The target is Peptidase C39-like domain-containing protein, from Candidatus Kaiserbacteria.

Target sequence: MIRAVLKSGNMQLSVPFYSQYRDVTDPAWQPRACGGVCLKMALDFLAPSFNTTIPTILELIEEATTHKAYSTGSGWVHRGMVFLAHNHGIPAYPEEFRSMEGSHARTLVHYGYQKIVETVRSGKPVIVSIEKGFVDGGSFHQVLIVGEKDNGETLIYHDPEAKDNSGAFREIEREKFCSHWRHFAIFVG

Starting binder, a 63-residue minibinder: MTAEEIIKKLEEIIKELEGLKKEAKKTNPVVAEFIQNLINSFKSQKEYVADQDKIRKLLEEEQ

Co-folded model of the target and the binder:
């Protein structure tokens, strides 16, 4: 019944939800762990397809610190997160949908949004960097896109900053997403 | 080098790695698994190159 309701959308991937505050047992990491938790959720979902297993959230975060995928000054570094995926046998690449001079912004954002939609339709989640809360001036935050509905006009996402399962399968409309998306993504799988 | 030429070379590398994986499976499954990880990585790079080429063409059409 719940699975049948979830399958009635255009695409919703059965990605496990983890919370920074519930599932990261080190309190010092809880407010900082968004990238690591997003990566853990995506990699756990993909791991069977690549015949691999993913370490615990804290082991992955420790690995990230060792390899400079996270640093106090920079936060979560996209190329470092890609390196972590590769270390566990799962392909990934980062992509930026903006130009250096700001030209073609509308076209690049539209293309990137459509790529996110098509990627989840193909069965792969997408890590995106946003203004936290989808509000102007929101701090750097990462969430995991796990689906879409309304012919791509709504994204379904996991927000690891929620303290419980209320962060799972949240919805955001295209216009609001694009207004607060930092135009960076990591494509995994 | 064009995106098409890069993609073609990546496909050639993947094809070679598929052959090496098949041979490695016969005697050393650990090495075969390592080769599979390389194959996956090159397929991902091919996707990236193709995507950048699509973006470049799209931006050229706006000119």
């Amino acid at each position: 019944m719940i699975r049948a309701v979830l399958k009635s959308g255009n695409m919703q991937l059965s990605v496990p939800f983890y919370s920074q505050y519930r599932d990261v047992t080190d309190p010092a990491w809880q407010p900082r762990a968004c990238g690591g938790v997003c990566l853990k959720m995506a990699l756990d979902f993909l791991a069977p397809s690549f015949n691999t297993t993913i370490p615990t959230i804290l082991e992955l975060i420790e690995e990230a610190t060792t390899h400079k995928a996270y640093s106090t000054g920079s936060g979560w570094v996209h190329r470092g997160m890609v390196f972590l995926a590769h270390n566990h046998g799962i392909p990934a690449y980062p992509e930026e949908f903006r130009s250096m001079e700001g030209s073609h912004a509308r076209t690049l954002v539209h293309y990137g949004y459509q790529k996110i939609v098509e990627t989840v339709r193909s069965g792969k989640p997408v890590i995106v960097s946003i203004e936290k809360g989808f509000v102007d001036g929101g701090s750097f935050h990462q969430v995991l896109i796990v689906g879409e509905k309304d012919n791509g006009e709504t994204l379904i996402y996991h927000d690891p900053e929620a303290k419980d399962n209320s962060g799972a399968f949240r919805e955001i409309e295209r216009e609001k997403f694009c207004s607060h998306w930092r135009h960076f993504a990591i494509f995994v799988g | 080098m064009t995106a098409e030429e890069i993609i073609k070379k990546l496909e050639e590398i993947i094809k070679e790695l598929e052959g090496l994986k098949k041979e490695a499976k016969k005697t050393n499954p650990v090495v075969a698994e390592f080769i599979q990880n390389l194959i996956n990585s090159f397929k991902s790079q091919k996707e990236y190159v193709a995507d950048q080429d699509k973006i470049r063409k799209l931006l050229e059409e706006e000119q």

Every structure here is a computed model, and every verdict on binding is inferred from such models; nothing has been measured.

The first candidate carries I55K. In the starting design, our first reference, I55 sits on the binder's second helix and packs its greasy side chain against the target's F97 and Y111. Should the binder carry I55K, its affinity for the target is predicted to hold steady, so the reference stays as it is. K55 loses the contact with the target's F97 but forms a salt bridge with E95, hydrogen-bonds to the backbone of E96, and rests on L108 and Y111. The likely reading is a fair trade: a positive charge beside an acidic residue makes up for the lost hydrophobic contact.

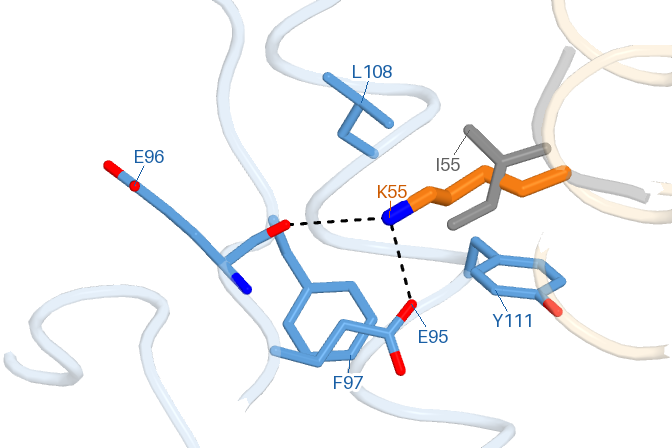
I55K in close-up, with the old side chain in gray, the new one in orange, and the target's E95, E96, F97, L108 and Y111 in blue. Dashes in these pictures mark polar contacts in a single prediction; the discussion ignores those that don't recur across predictions.

The next candidate combines E33H and N40T, both on the second helix. The binder's E33 only comes near the target's N51, while N40 packs against the target's F50 and P91. Under E33H and N40T, affinity for the target is predicted to go up, and both mutations are carried into the reference. T40 now lies against the target's H86, G89, I90 and P91, and H33 sits close to N87. Nearby, the binder's S44 picks up a hydrogen bond to H86, while E47 gives up its salt bridge with K124. The broader contact at position 40 may help, but the two mutations arrive together and the credit can't be divided.

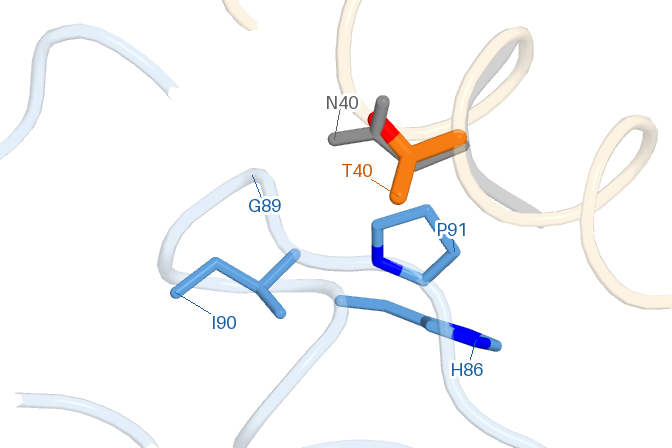
N40T in close-up, with the old binder laid onto the new pose and the target's H86, G89, I90 and P91 shown.

Now E47D, which shortens an acidic side chain by one carbon. The binder's E47 packs against the target's Y93. Should E47D be made, recognition of the target is predicted to continue unaltered, and the reference keeps E47. D47 still packs against the target's Y93 and carries the same negative charge, which probably explains why so little changes.

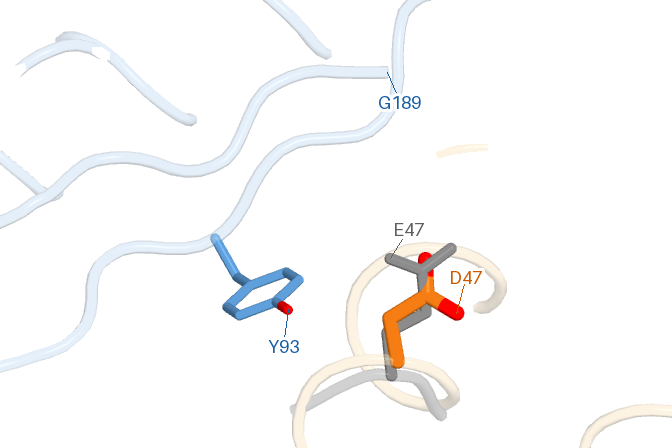
E47D in close-up, with the target's Y93 and G189 shown.

Another candidate pairs N37A with L59A. The binder's N37 lies near the target's H86 and N87 without really pressing on them. L59, near the far end of the same helix, packs against H104 and L108. The N37A and L59A variant's grip on the target is predicted to be much looser than before, so neither mutation is kept. A37 sits much as N37 did. A59 still touches the target's H104 but no longer reaches L108, and the neighboring L58 loses its contact with T107. Lost hydrophobic surface at position 59 is the likelier culprit, though the pair doesn't prove it.

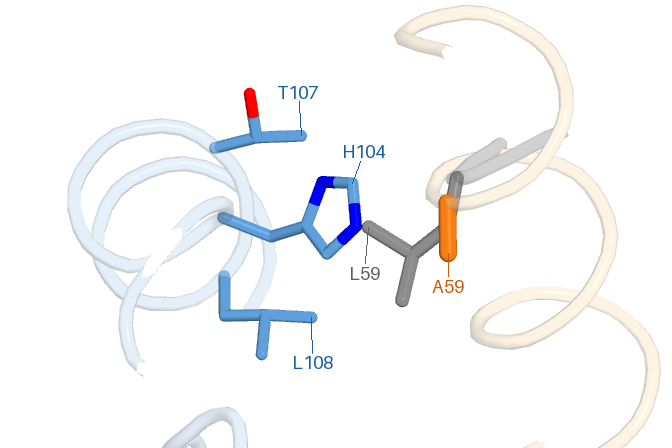
L59A in close-up, with the target's H104, T107 and L108 shown.

S44N and D51Q come next, together. The binder's S44 hydrogen-bonds to the target's H86 and to the backbone of A92. D51 does several jobs at once: it forms a salt bridge with the target's K115, hydrogen-bonds to Y111, and packs against E95, Y111 and K115, despite sharing a negative charge with E95. Should the binder carry S44N and D51Q, its affinity for the target is predicted to fall sharply, and the reference is unchanged. The model finds no dependable placement for this variant, so there are no new contacts to interpret. Glutamine has no charge to pair with the target's K115, which is one plausible cause; the larger side chain at position 44 could be another.

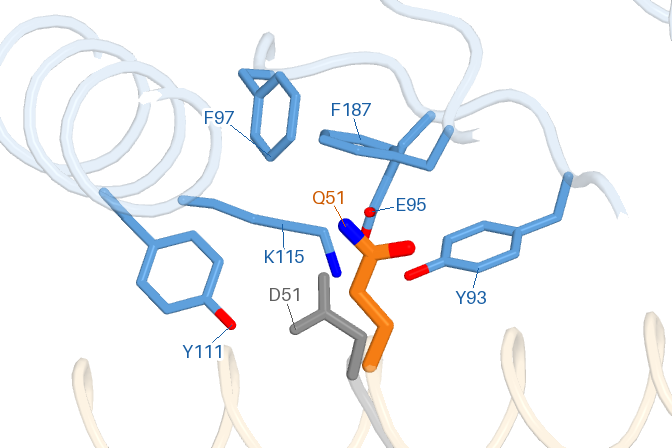
D51Q in close-up, with the variant laid onto the earlier design's pose and the target's Y93, E95, F97, Y111, K115 and F187 shown.

Position 51 changes again in a candidate with Q45D and D51W. The binder's Q45 merely comes near the target's R79, while D51 holds the same salt bridge and hydrogen bond as before. Under Q45D and D51W, affinity for the target is predicted to go down by a wide margin, and both are dropped. Again the modelled complex doesn't settle into a pose that can be trusted. Tryptophan offers a large aromatic surface but no negative charge for the target's K115, a likely problem, though Q45D may contribute.

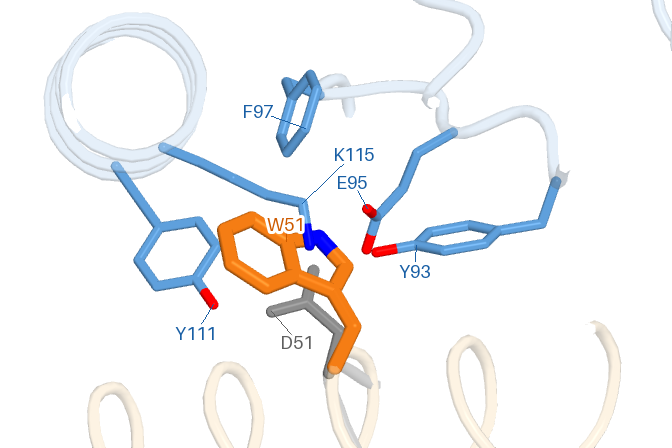
D51W in close-up, with the variant laid onto the earlier design's pose and the target's Y93, E95, F97, Y111 and K115 shown.

The following candidate joins N37V and S44G. The binder's N37 still hovers near the target's H86 and N87, and S44 still has its hydrogen bonds to H86 and the backbone of A92. Should N37V and S44G be made, recognition of the target is predicted to improve, and both enter the reference. V37 now packs against the target's N87. G44 has no side chain to make S44's hydrogen bonds and just skirts P91, A92 and Y93, while the binder's K43 gains contact with P91. D51 stops packing against E95 but keeps its salt bridge with K115. One reading is that a hydrophobic side chain at 37 and a very small residue at 44 let the helix sit well, but the pair doesn't show which matters more.

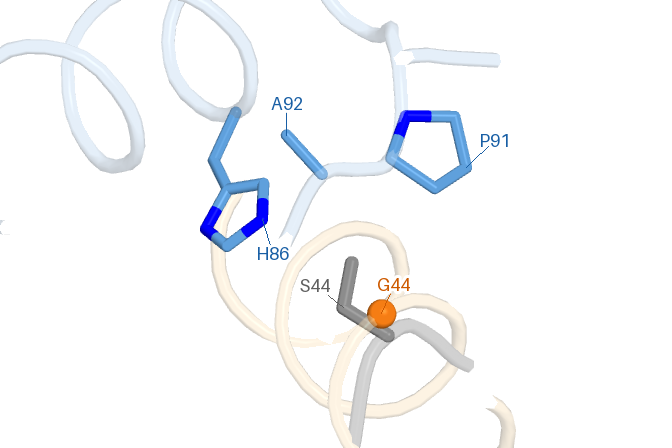
S44G in close-up, with the target's H86, P91 and A92 shown.

Q52M and L58I arrive together. The binder's Q52 hydrogen-bonds to the target's E95, and L58 packs against T107 and Y111. The Q52M and L58I variant's grip on the target is predicted to be no tighter or looser than before, so the reference keeps Q52 and L58. M52 replaces the hydrogen bond with packing against the target's E95, and I58 keeps Y111 but loses T107. Elsewhere, contact with N87 passes from the binder's V37 to H33. Both new side chains remain hydrophobic and in touch with the target, which may be enough to keep the balance.

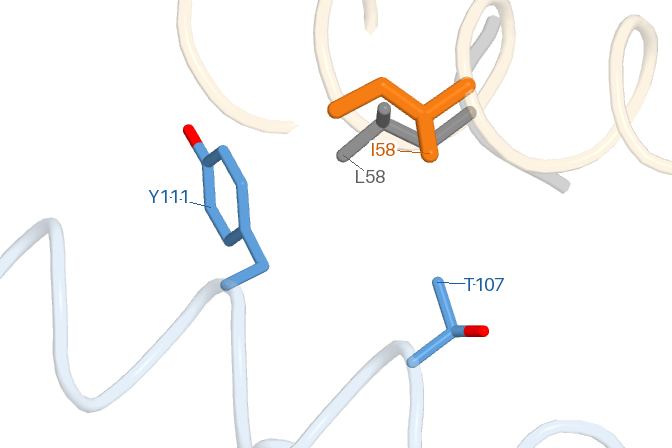
L58I in close-up, with the target's T107 and Y111 shown.

A further candidate carries Y48D and E62F. The binder's Y48 packs against the target's Y93 and E95. E62, near the end of the helix, hydrogen-bonds to H104 and T107 and packs against T107. Should the binder carry Y48D and E62F, its affinity for the target is predicted to drop heavily, and neither is adopted. D48 still touches the target's Y93 but brings a negative charge close to E95. F62 packs against H104 and makes neither of E62's hydrogen bonds. Like charges at 48 and lost polar contacts at 62 are both reasonable suspects, and nothing here separates them.

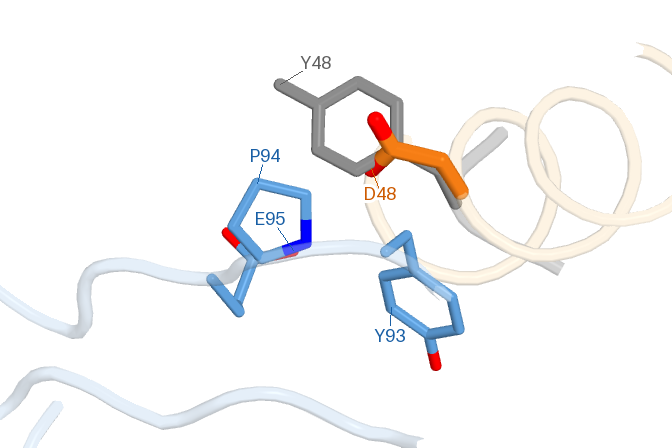
Y48D in close-up, with the target's Y93, P94 and E95 shown.

Q36N stands alone. The binder's Q36, on the second helix, has no lasting contact with the target. Under Q36N, affinity for the target is predicted to go up, and N36 joins the reference. The direct change is tiny: N36 just comes near the target's G89. Around it, the binder's H33 packs against N87 where V37 did before, and D51 packs against E95 again. These small shifts don't really account for the gain, though a shorter polar side chain may simply fit better beside glycine.

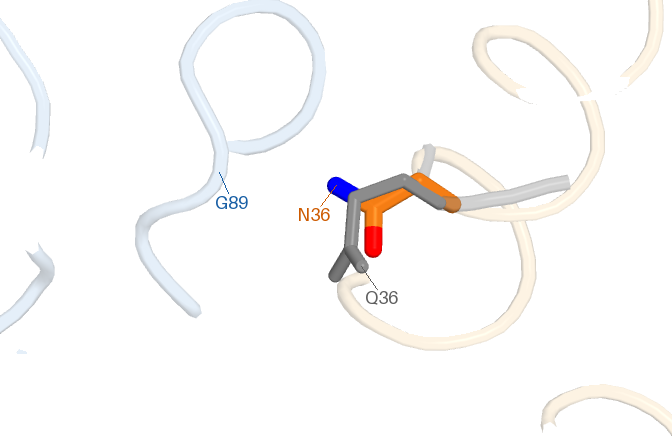
Q36N in close-up, with the target's G89 shown.

The next candidate reverses that step with N36Q and adds K43R. The binder's N36 lies near the target's G89, and K43 packs against P91. Should N36Q and K43R be made, recognition of the target is predicted to deteriorate, and the reference keeps N36 and K43. Q36 loses touch with the target, and R43 packs against P91 just as K43 did. The binder's H33 no longer packs against N87, while Y48 gains contact with E95. The result agrees with the gain from Q36N, although K43R could share the blame.

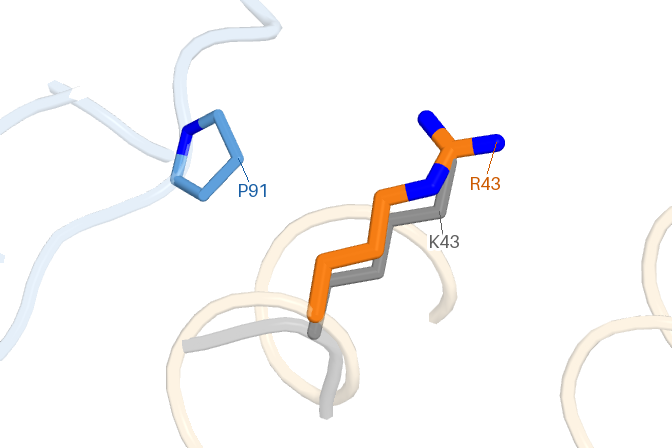
K43R in close-up, with the target's P91 shown.

K54R swaps one positive side chain for another. The binder's K54 packs against the target's Y111. The K54R variant's grip on the target is predicted to be no tighter or looser than before, and K54 stays. R54 keeps that packing and adds a hydrogen bond to Y111, but it also places its positive charge near the target's K115. The new attraction and the new repulsion may roughly cancel.

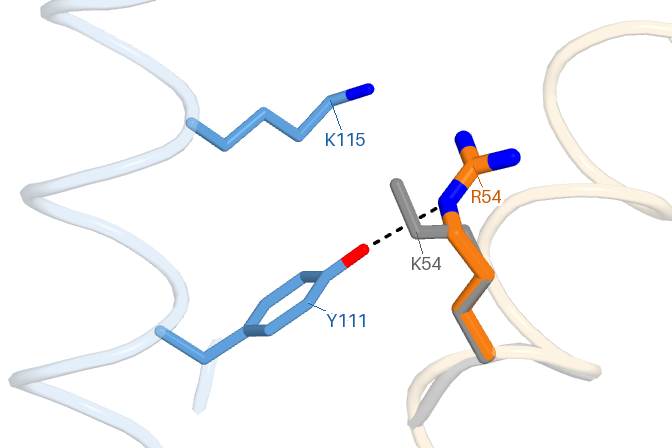
K54R in close-up, with the target's Y111 and K115 shown.

K43L and D51K come as a pair. The binder's K43 packs against the target's P91, and D51 still bridges to K115 and hydrogen-bonds to Y111. Should the binder carry K43L and D51K, its affinity for the target is predicted to fall steeply, so the reference stands. The model offers no reliable pose to read. K51 would set a positive charge where the target already has K115, so repulsion is a likely cause, with the effect of K43L unknown.

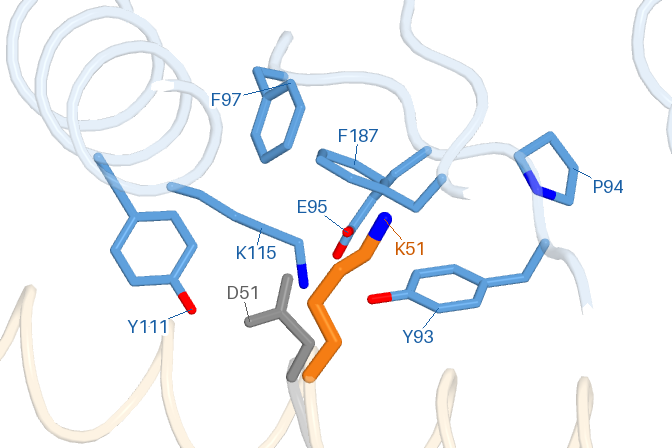
D51K in close-up, with the variant laid onto the earlier design's pose and the target's Y93, P94, E95, F97, Y111, K115 and F187 shown.

T40N restores the starting residue at position 40. The binder's T40 packs against the target's H86, G89, I90 and P91. Under T40N, affinity for the target is predicted to hold steady, and T40 remains in the reference. N40 touches the same four target residues and adds a hydrogen bond to the backbone of H86. With so much contact preserved, a level result makes sense. It also means that N40T can't be assumed to explain the earlier gain it shared with E33H.

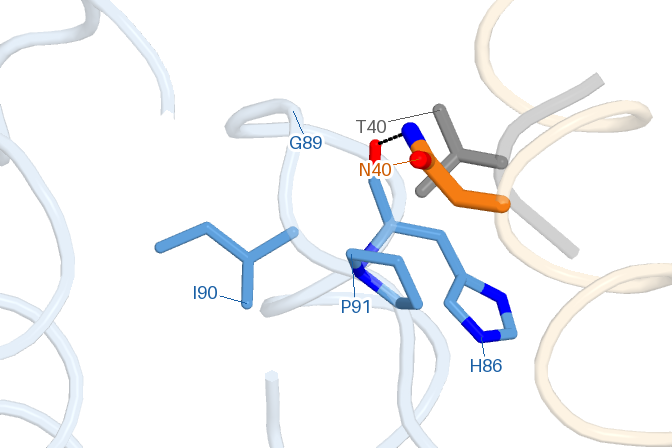
T40N in close-up, with the target's H86, G89, I90 and P91 shown.

Q63S alters the binder's last residue, in the loop after the helix. Q63 hydrogen-bonds to the target's H104. Should Q63S be made, recognition of the target is predicted to continue unaltered, and Q63 is retained. S63 is smaller and makes no lasting contact, so that hydrogen bond at the chain's end probably contributes little.

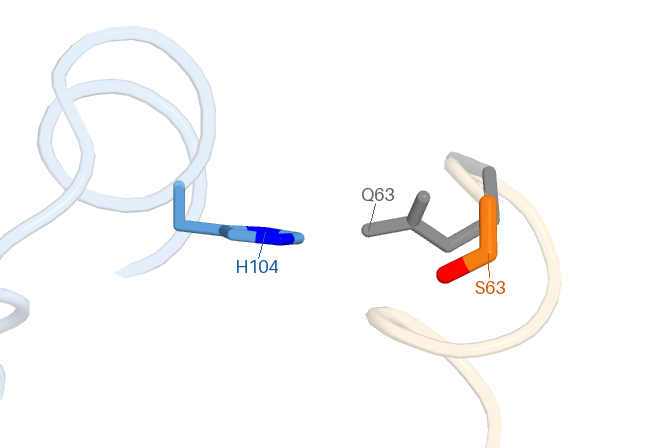
Q63S in close-up, with the target's H104 shown.

L59Q and E62D change two neighbors on the helix's last turns. The binder's L59 packs against the target's H104 and L108, while E62 hydrogen-bonds to T107 and packs against it. The L59Q and E62D variant's grip on the target is predicted to be far looser than before, and both are rejected. D62 hydrogen-bonds to the target's H104 and T107 and packs against both. Q59 keeps H104 but loses L108. Since position 62 retains its contacts, the polar side chain at 59 looks the more likely cause, but that remains an inference.

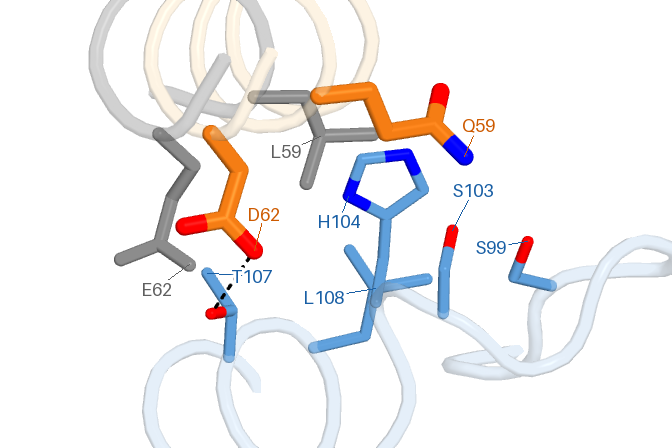
L59Q and E62D in close-up, with the target's S99, S103, H104, T107 and L108 shown.

N36Y and L59H follow. The binder's N36 sits near the target's G89, and L59 packs against H104 and L108. Should the binder carry N36Y and L59H, its affinity for the target is predicted to fall, and the reference keeps both original residues. Y36 packs against the target's G89. H59 still touches H104 and hydrogen-bonds to E101, but it misses L108. Losing a purely hydrophobic side chain at 59 could outweigh the new hydrogen bond, though the bulky residue at 36 may also cost something.

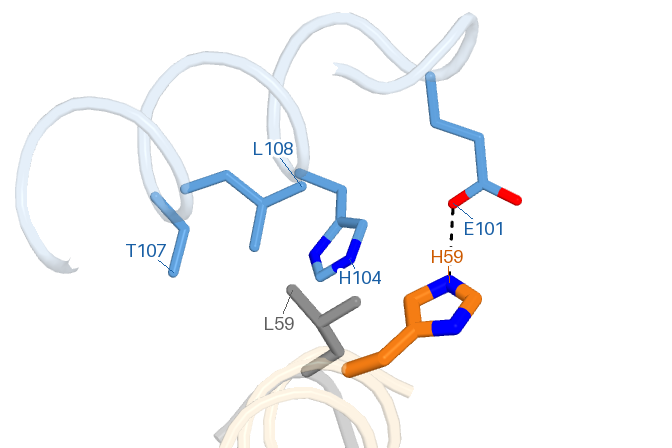
L59H in close-up, with the target's E101, H104, T107 and L108 shown.

D51Y and L59R alter two positions already familiar from earlier candidates. The binder's D51 pairs with the target's K115 and hydrogen-bonds to Y111, while L59 covers H104 and L108. Under D51Y and L59R, affinity for the target is predicted to go down dramatically, and neither mutation is carried forward. No trustworthy pose emerges. Y51 lacks the negative charge that suits the target's K115, and R59 puts a charge where a hydrophobic side chain had been; either or both could be responsible.

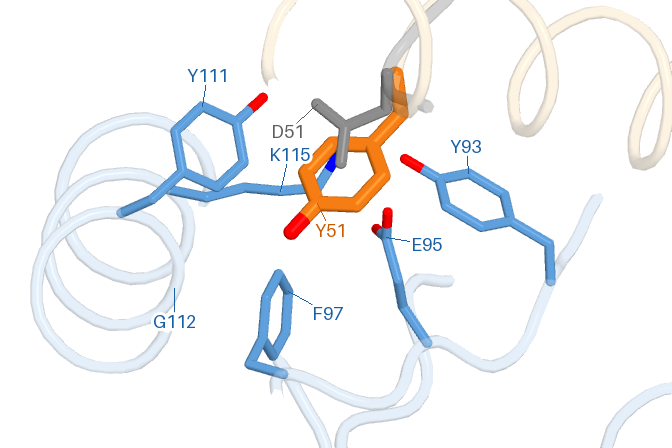
D51Y in close-up, with the variant laid onto the earlier design's pose and the target's Y93, E95, F97, Y111, G112 and K115 shown.

The best design overall is therefore the reference with E33H, Q36N, N37V, N40T and S44G, and its predicted gain over the starting binder is large.

Final binder: MTAEEIIKKLEEIIKELEGLKKEAKKTNPVVAHFINVLITSFKGQKEYVADQDKIRKLLEEEQ

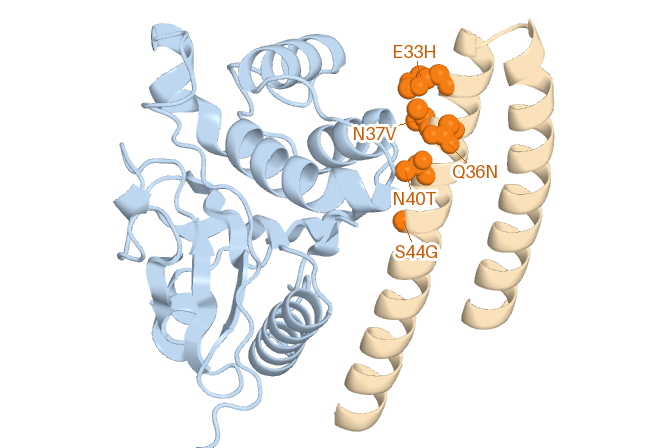
The whole final complex, with the target in pale blue, the binder in pale orange, and the side chains that differ from the start as orange spheres.

What the predictions favor is a binder helix that matches its chemistry to each stretch of the target. At position 51, they favor aspartate, facing the target's K115 and Y111. Glutamine, tryptophan, lysine and tyrosine there all belong to candidates that fall sharply, and all lack the negative charge. Each has a partner mutation, so the case is strong but not isolated.

Position 59 favors leucine, against the target's H104 and L108. Alanine, glutamine, histidine and arginine all appear in weaker candidates, again always in pairs. The sensible course is to keep a full-sized hydrophobic side chain there and avoid trimming it or making it polar.

Where the helix passes the target's H86 to Y93, small or modest side chains do well. Glycine at 44 and valine at 37 come with a shared gain, asparagine at 36 brings one by itself, and threonine or asparagine serves at 40. Histidine at 33 can reach the target's N87, but its own contribution is unproven.

Near the target's E95, another negative charge is a risk, as Y48D suggests without proving; an aromatic residue at 48 is the safer choice. At 62, an acidic side chain keeps useful contacts with T107. Positions 47, 54, 55 and 63 each tolerate the one change tried alone, so they look like better places to vary a design than 51 or 59.